The binder covers a lysine-rich patch, mostly loops and a short helix, toward the C-terminal end of the nucleoid-structuring protein H-NS from Burkholderiaceae. It is an antibody Fv, numbered sequentially along each chain. Its residues are marked heavy or light, and unmarked residues belong to the target. All structures and outcomes here are computed and may not reflect real binding.

Target sequence: MATYLELKAQAAALAQQAEEARLAELENIITKMREQISEYGITPDQLFGRRRASAPSKRAPLPPKYRDPKTGATWSGRGKAPGWIAGKKRERFLITDSE

Starting design: VH: QVQLTESGPGLVAPSQSLSITCTVSGFSLTKHAVHWVRQPPGKGLEWLVVITKLGSKDYNSALKSRLSISKDNSKSQVFLKMNSLQTDDTAMYYCARLWYEVYWGQGTTLTVSS VL: DIELTQSPATLSVTPGDSVSLSCRASQSVDTDLHWYQQKSHESPRLLIKYASRSVSGIPSRFSGSGSGTDFTLSINSVETEDFGMYFCQQDHTDPWTFGGGTKLEIK

Here is the predicted structure of the unmutated complex.
């Protein structure tokens, strides 16, 4: 009979495997979505809906170029640099398809 | 599966040059930086150099005059060269991804001895 | 360069004990401090990232705390597979640096 600790370790291992599988599948899913968005010219408003009706946006927000891996925050690279990237080599924060 | 594998000469004489290759699989060198780190026997880890996804390079300042790094994205290989080897360059040499998700190679031993 | 000073150099404990390992930085690294385990003849293994954030596949008995210059790795109820070397590493300021390590060994 497996001990409590052995069963707990097995559950943690399975949870880890599931998270790894989820992350691997997520990249492919996002790639397919980006292809469809580009193919059909889907706008962010069409995809996510308007947040409110008070003032229509003149234009979509600039696409993210950099990401802080610590917080998940993003920055377009335009305007004043956020604190997490200011004074640092920006290239290491550059978003790529597989990050 | 992400893997990094170092291969090098094992034994070299003082004053000669080291060349070590890191072969990667499971990811593209155009999307992830690769670092080199060494560990002398019985001692701690010393960061050496990074080559970024766009090919930019940054070096340990104490070793910069002796180090060079390059890569071939199509072969999935990163190349480390260190000149003017001395006996205190004897160490295990690792290549690694150290940003976001962390992966280390198994390391390759360099011995610098007459 | 930012120096990371780990203490104690060696920590002798009995399995089941709870322990704390210290890492002090010579200047602030904010929370950009990471903890690694290295067993004999193995590559380093990431345990804790960003001072306190858990890593998938790492047992919950490992936890981290601190910010700025003082950081702690805690192991609640040490198990026999936990013996080995522990290193802190910072990626706040170039060049990236590692601490000298703490050896966790059986008493």
């Amino acid at each position: 009979m497996a001990t409590y600790l052995e069963l707990k370790a097995q559950a943690a291992a399975l949870a880890q495997q599931a998270e790894e599988a989820r992350l691997a599948e997520l990249e492919n899913i996002i790639t397919k979505m980006r292809e469809q968005i580009s193919e059909y010219g889907i706008t962010p408003d069409q995809l996510f809906g308007r947040r409110r009706a008070s003032a229509p946006s003149k234009r979509a927000p600039l696409p993210p170029k950099y990401r802080d891996p610590k917080t998940g925050a993003t920055w377009s690279g335009r305007g004043k640099a956020p604190g997490w990237i200011a004074g640092k080599k920006r290239e290491r924060f550059l978003i790529t398809d597989s990050e | 599966q992400v893997q990094l594998t170092e291969s090098g000469p094992g034994l070299v004489a003082p004053s000669q040059s080291l060349s070590i290759t890191c072969t990667v699989s499971g990811f593209s060198l155009t999307k992830h930086a690769v670092h080199w780190v060494r560990q002398p026997p019985g001692k701690g880890l010393e960061w050496l150099v990074v080559i970024t996804k766009l090919g930019s390079k940054d070096y340990n300042s104490a070793l910069k005059s002796r180090l060079s790094i390059s890569k071939d994205n199509s072969k999935s290989q990163v190349f480390l060269k260190m000149n003017s080897l001395q006996t205190d360059d004897t160490a295990m040499y690792y290549c690694a991804r150290l940003w976001y998700e962390v992966y280390w190679g198994q390391g390759t031993t360099l011995t610098v001895s007459s | 360069d930012i120096e990371l000073t780990q203490s104690p150099a060696t920590l002798s404990v009995t399995p089941g004990d709870s322990v704390s390992l210290s890492c002090r930085a010579s200047q602030s690294v904010d929370t950009d401090l990471h903890w690694y385990q290295q067993k004999s003849h193995e590559s380093p293994r990431l345990l804790i990232k960003y001072a306190s954030r858990s890593v998938s596949g790492i047992p919950s008995r490992f936890s981290g705390s601190g910010s700025g210059t003082d950081f702690t790795l805690s192991i609640n109820s040490v198990e026999t597979e936990d013996f080995g070397m522990y290193f802190c590493q910072q990626d706040h300021t170039d060049p990236w640096t590692f601490g000298g390590g703490t050896k966790l060994e059986i008493k």

At the outset, CDR-H2 lies against E91 and L94, CDR-H3 against P69, R92 and F93, and the light chain against P69, K70, K88, K89 and R92. Each variant is made from the running best and compared with it.

The first variant combines heavy D58A, light D30N and light W96F. Heavy D58 forms a salt bridge with K89, light D30 grazes K70, and light W96 rests on R92. On this prediction, the mutations would weaken binding, and they are not kept. No reliable pose emerges. Removing acids beside a basic surface is a plausible cause, but the individual effects cannot be separated.

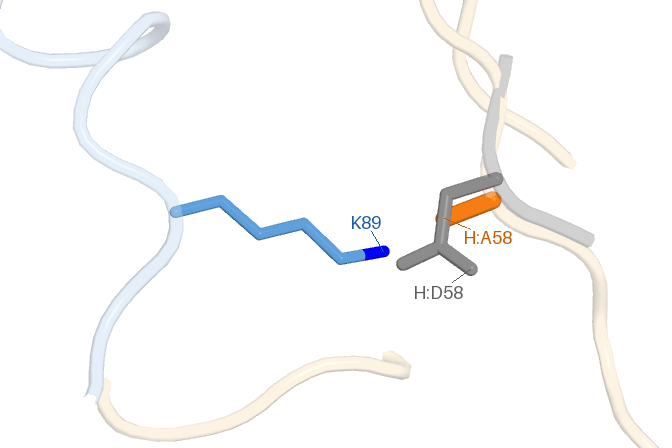
Heavy D58A is overlaid on the earlier pose near K89, with the old side chain gray, the new one orange and target residues blue. Only one of the repeated predictions is pictured each time, with dashes for its possible hydrogen bonds; the text follows the consensus of the predictions, so the two can differ.

Heavy Y100L replaces a CDR-H3 tyrosine that lies against P69. Predicted affinity stays level, and the running best is unchanged. Leucine meets the same proline, which suggests that this contact needs nonpolar surface more than an aromatic ring.

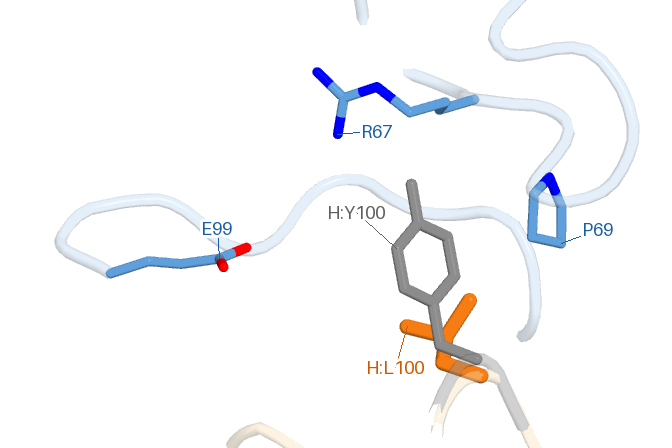
Heavy Y100L is shown with R67, P69 and E99.

Heavy T52L changes a CDR-H2 threonine that touches and hydrogen-bonds to E91. The modelled affinity improves, and this variant becomes the running best. The pose shifts: leucine lies across K89, E91 and R92, while the backbones of heavy K53 and heavy G55 gain hydrogen bonds to E91. Heavy D58 switches its salt bridge from K89 to R92, light D94 loses its bridge to K89, and heavy W99 stops packing against R92. Leucine probably suits the nonpolar stems of these charged side chains, with the loop backbone making up for the lost hydroxyl.

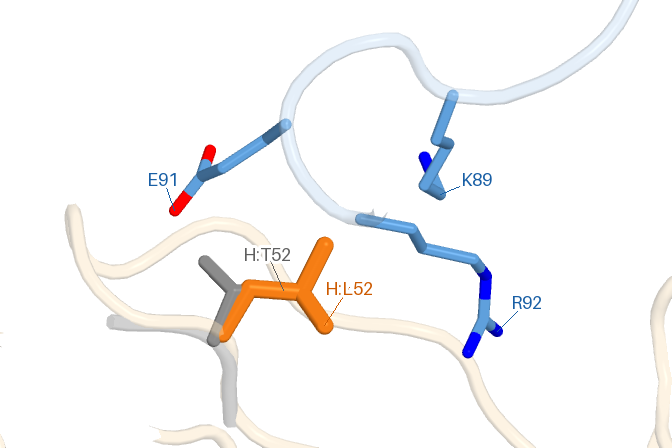
Heavy T52L is shown with K89, E91 and R92, the old binder overlaid on the new pose.

Light H92N alters a CDR-L3 histidine that only brushes K88. The variant is expected to bind about as well as the running best and is set aside. Asparagine is equally peripheral, and heavy W99 regains its packing against R92 without evident benefit.

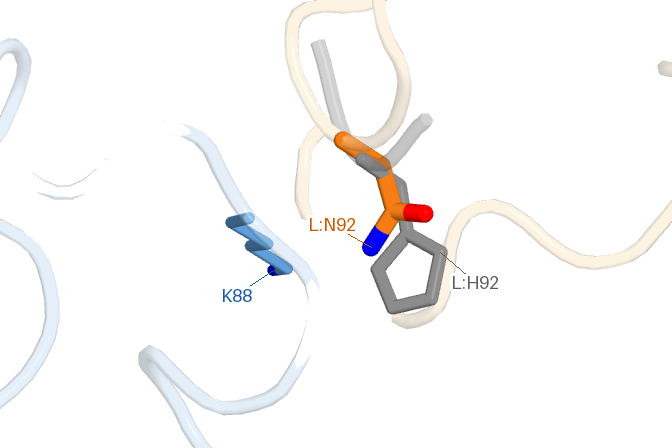
Light H92N is shown beside K88.

Light D94N substitutes an amide for the CDR-L3 aspartate that forms a salt bridge with R92. Next to the running best, the variant is predicted to bind worse and is dropped. Its pose is too uncertain to assign contacts. Because asparagine is nearly the same size, the missing charge is the likeliest cause.

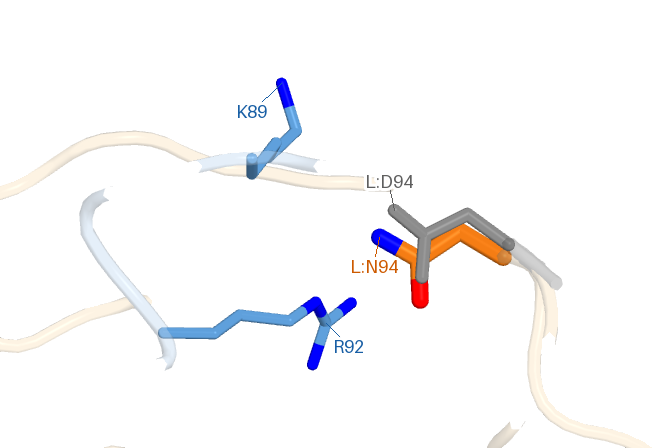
Light D94N is overlaid on the earlier pose, with K89 and R92.

Heavy K31S, heavy L52E and heavy W99I come together. Heavy K31 lies against T96 and D97, and heavy L52 spans K89, E91 and R92. Heavy W99 touches P69 and F93 and hydrogen-bonds to the R92 backbone. Computed binding goes down, so the running best stands. Serine keeps T96 and hydrogen-bonds to S98, while glutamate bridges to R92 but leaves K89. Isoleucine touches P69 and R92 but loses F93 and the hydrogen bond. The smaller CDR-H3 side chain, or an acid placed next to E91, may outweigh the new polar contacts.

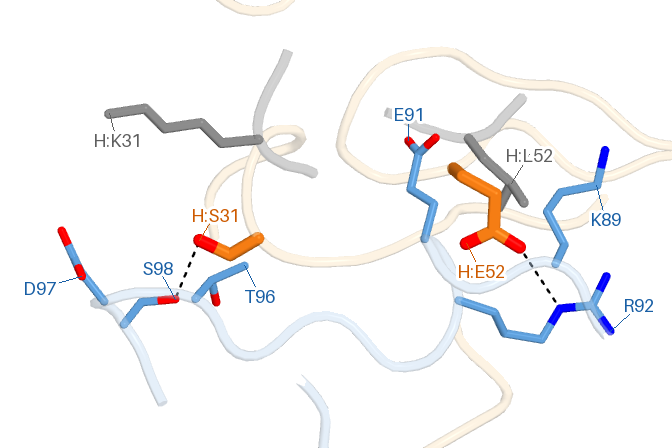
Heavy L52E and heavy K31S are shown with K89, E91, R92, T96, D97 and S98.

Light S54K changes a CDR-L2 serine with no stable target contact. On this prediction, it would make no difference to binding, and it is not retained. Lysine also finds no lasting partner, so its charge probably lies too far away to matter.

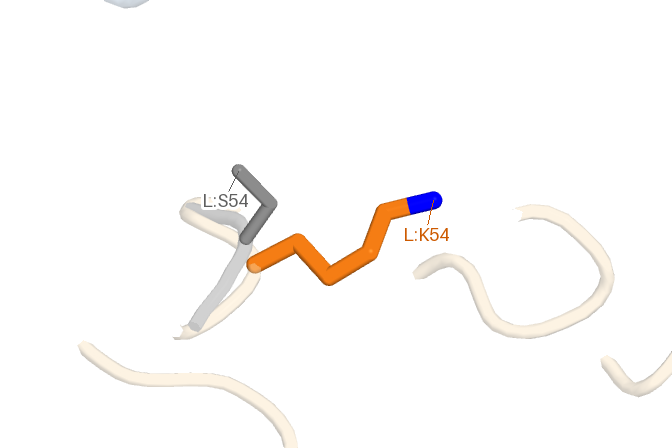
Light S54K is shown with the old binder overlaid on the new pose and no target residue close enough to draw.

Light R53I replaces the neighbouring arginine, which rests on K70 and hydrogen-bonds to its backbone. Expected affinity holds level, and arginine stays. Isoleucine makes no stable target contact, while heavy W99 again packs against R92. The arginine's contacts thus appear dispensable.

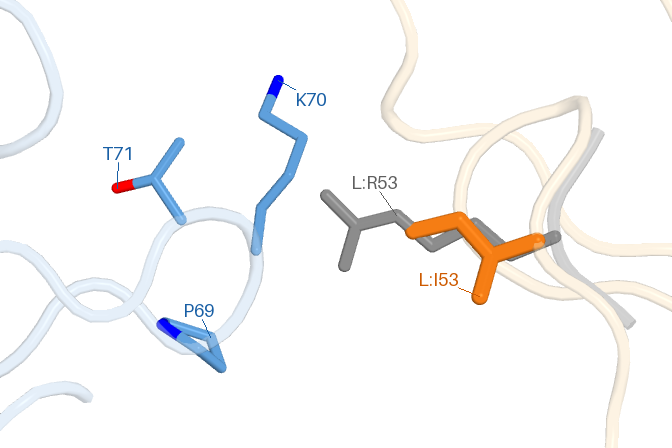
Light R53I is shown with P69, K70 and T71.

The next variant carries heavy V50Y, heavy L54R and light Y50Q. Heavy V50 grazes R92, and light Y50 lies against K70. Heavy L54 touches E91 and L94, and its backbone hydrogen-bonds to E91. The modelled affinity worsens, and the set is discarded. The new tyrosine reaches K89, while arginine and glutamine keep their predecessors' contacts. Elsewhere, heavy K53 gains contact with L94, as do heavy W99 and light D91 with R92, but heavy D58 and light D94 both lose their salt bridges to R92. Those losses may explain the decline, though no single mutation can be blamed.

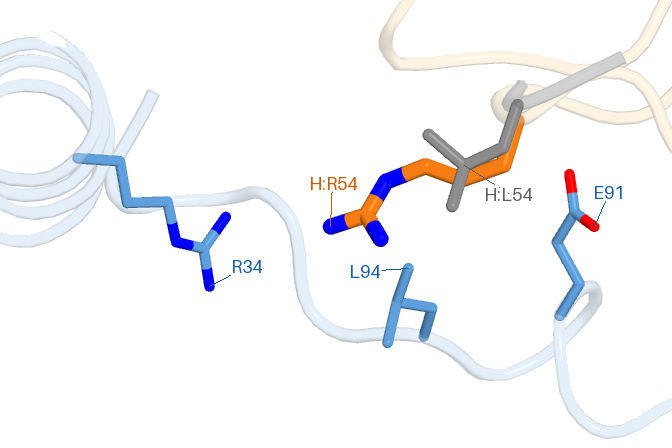
Heavy L54R is shown with R34, E91 and L94, the old binder overlaid on the new pose.

Light P95V replaces a CDR-L3 proline that has no stable target contact. The variant is predicted to bind more avidly than the running best and takes its place. Valine also stays clear of the target, but its surroundings change. The light D91 backbone gains a hydrogen bond to R92, heavy D58 returns from R92 to K89, and heavy K31 reaches E99. Heavy W99 loses its hydrogen bond to the R92 backbone, and light W96 loses its packing there. The benefit is presumably indirect: removing proline's backbone constraint may let the loop, including the adjacent light D94, settle more favorably.

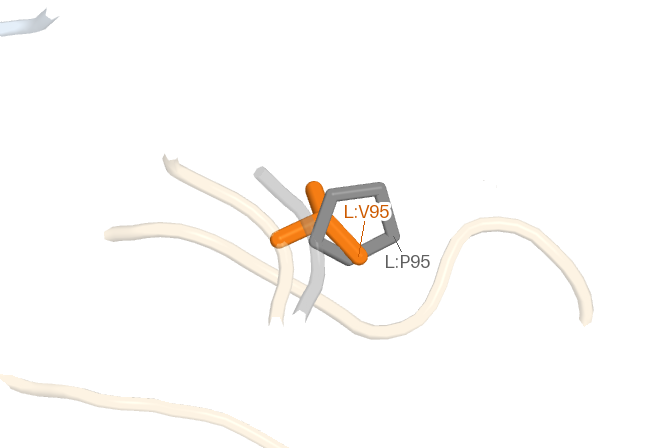
Light P95V is shown with the old binder overlaid on the new pose and no target residue close enough to draw.

Light R53D reverses the charge of the arginine that touches K70 and hydrogen-bonds to its backbone. Next to the running best, the variant is predicted to bind equally well and is not adopted. Aspartate merely skims K70, while heavy W99 gains packing against R92 and light D32 a salt bridge with K88. An acid near a lysine apparently offers little here without a close pairing.

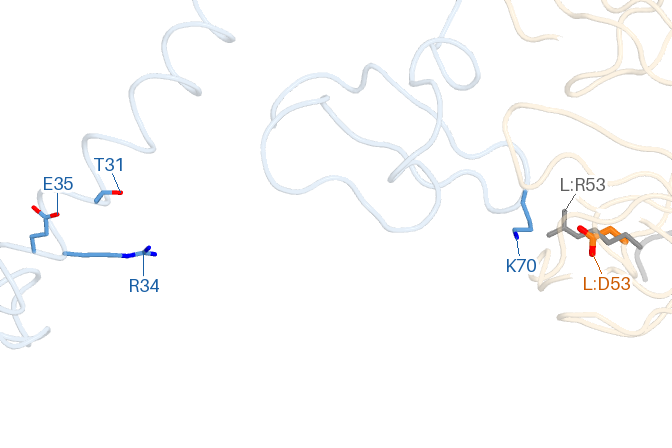
Light R53D is shown with the target's T31, R34, E35 and K70.

Light D94E lengthens an aspartate that now lies against K88 and K89, hydrogen-bonds to the K89 backbone and forms a salt bridge with R92. Computed binding goes down, and aspartate is retained. Glutamate keeps the K89 contacts but loses K88 and the bridge to R92. Contacts of heavy K31 with E99, heavy D58 with K89 and light H92 with K88 also fall away. Taken with the asparagine variant, this suggests that the site needs both a negative charge and a short side chain.

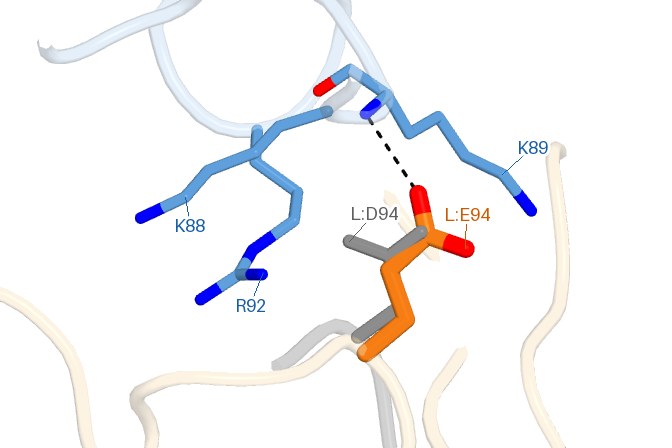
Light D94E is shown with K88, K89 and R92, the old binder overlaid on the new pose.

Heavy G55T adds a side chain to a CDR-H2 glycine whose backbone hydrogen-bonds to E91. On this prediction, binding would be no different, and glycine remains. The bond survives, as is reasonable for a main-chain interaction, and heavy K31 parts from E99 at no apparent cost.

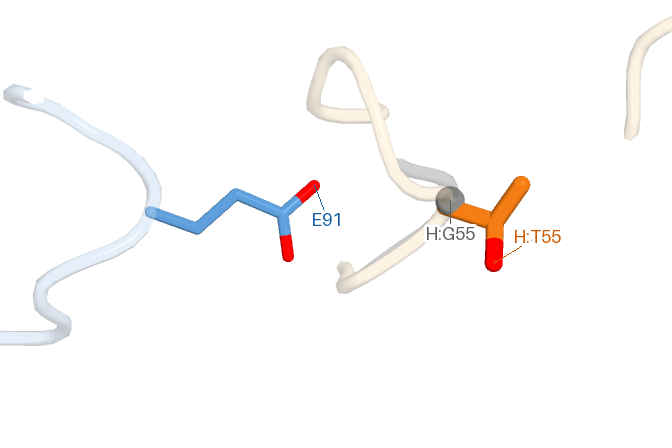
Heavy G55T is shown with E91, the old binder overlaid on the new pose.

Light R53Q puts a neutral amide in place of the arginine that rests on K70 and bonds to its backbone. Predicted affinity stays level, leaving the running best in place. Glutamine preserves the hydrogen bond but not the packing, and light D32 gains a bridge to K88. Charge at this position again seems unimportant.

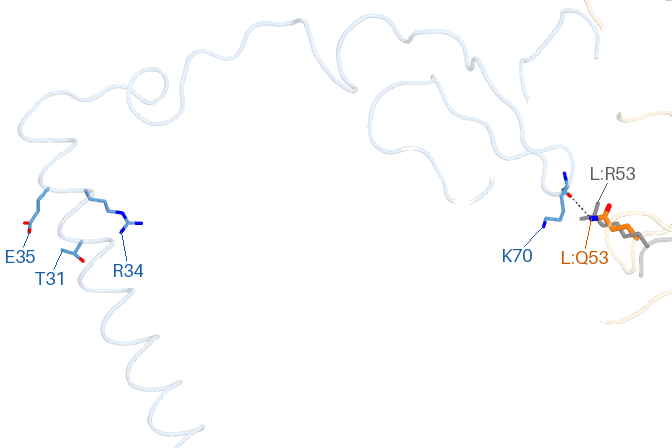
Light R53Q is shown with the target's T31, R34, E35 and K70.

Light R53F, light H92N and light W96Y are introduced together. Light R53 holds K70 as before, the light H92 backbone hydrogen-bonds to K88, and light W96 now only grazes R92. The modelled affinity improves, and all three mutations pass into the running best. Phenylalanine lies against K70, asparagine keeps the backbone bond, and tyrosine remains marginal to R92. Heavy W99 recovers both its packing and its hydrogen bond at R92, and light D32 bridges to K88. An aromatic face may suit the lysine's stem, but the credit cannot be assigned: light H92N was neutral in an earlier background, and the other two are not tested alone.

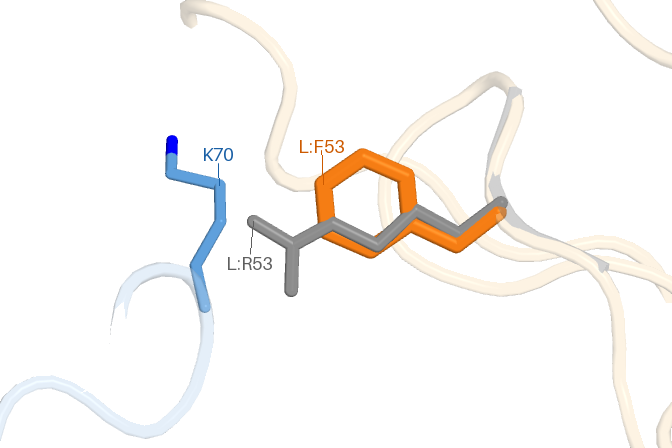
Light R53F is shown with K70, the old binder overlaid on the new pose.

Heavy K53G, light D30Q and light Y50M form another combination. Heavy K53 hydrogen-bonds to E91 through its own backbone and also bonds to the backbone of L94. Light D30 brushes K70, and light Y50 covers P69 and K70. Next to the running best, the variant is predicted to bind far worse and is rejected. The pose shifts, with glycine hardly reaching E91, glutamine making no stable contact and methionine keeping only K70. Packing is also lost between light F53 and K70, and from heavy W99 and light D94 to R92. Loosening CDR-H2 and the light chain's hold at once may unseat the interface.

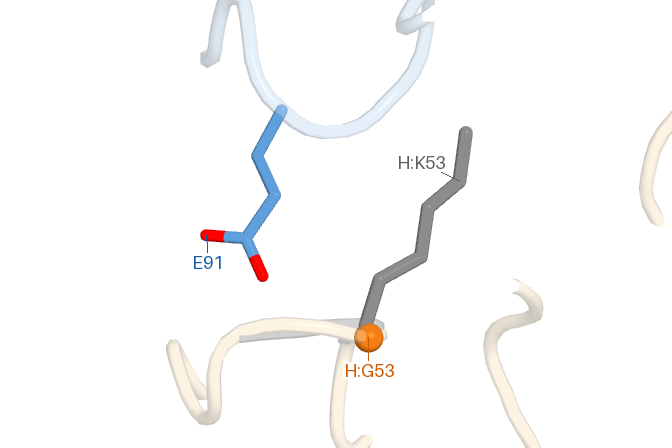
Heavy K53G is shown with E91, the old binder overlaid on the new pose.

The best design overall carries heavy T52L with light R53F, H92N, P95V and W96Y. It is predicted to bind far better than the starting design, with moderate confidence in the modelled interface.

Final design: VH: QVQLTESGPGLVAPSQSLSITCTVSGFSLTKHAVHWVRQPPGKGLEWLVVILKLGSKDYNSALKSRLSISKDNSKSQVFLKMNSLQTDDTAMYYCARLWYEVYWGQGTTLTVSS VL: DIELTQSPATLSVTPGDSVSLSCRASQSVDTDLHWYQQKSHESPRLLIKYASFSVSGIPSRFSGSGSGTDFTLSINSVETEDFGMYFCQQDNTDVYTFGGGTKLEIK

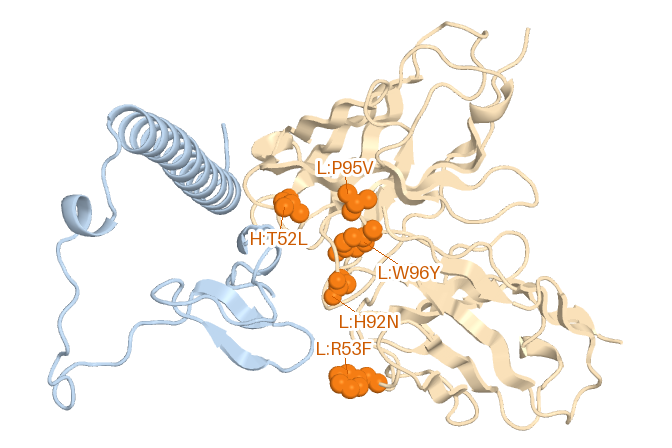
The final complex is shown with the target pale blue, the binder pale orange and side chains that differ from the start as orange spheres.

The predictions favor a binder that pairs this target's charges precisely and covers the nonpolar surface between them. Around K88, K89 and R92, they favor aspartate at light 94 and leucine at heavy 52, with valine over proline at light 95. Heavy D58 and light D32 supply further salt bridges to the lysines, while the CDR-H2 backbone holds E91. Heavy W99 spans P69, R92 and F93, and light Y50 and light F53 lie against K70, although the separate worth of these rings is unresolved. Heavy 55 and 100 and light 53 and 54 tolerate the single substitutions tried. The clearest things to avoid are neutralizing or lengthening light D94. The combined variants also caution, less specifically, against removing heavy D58, heavy K53, heavy W99 or light Y50.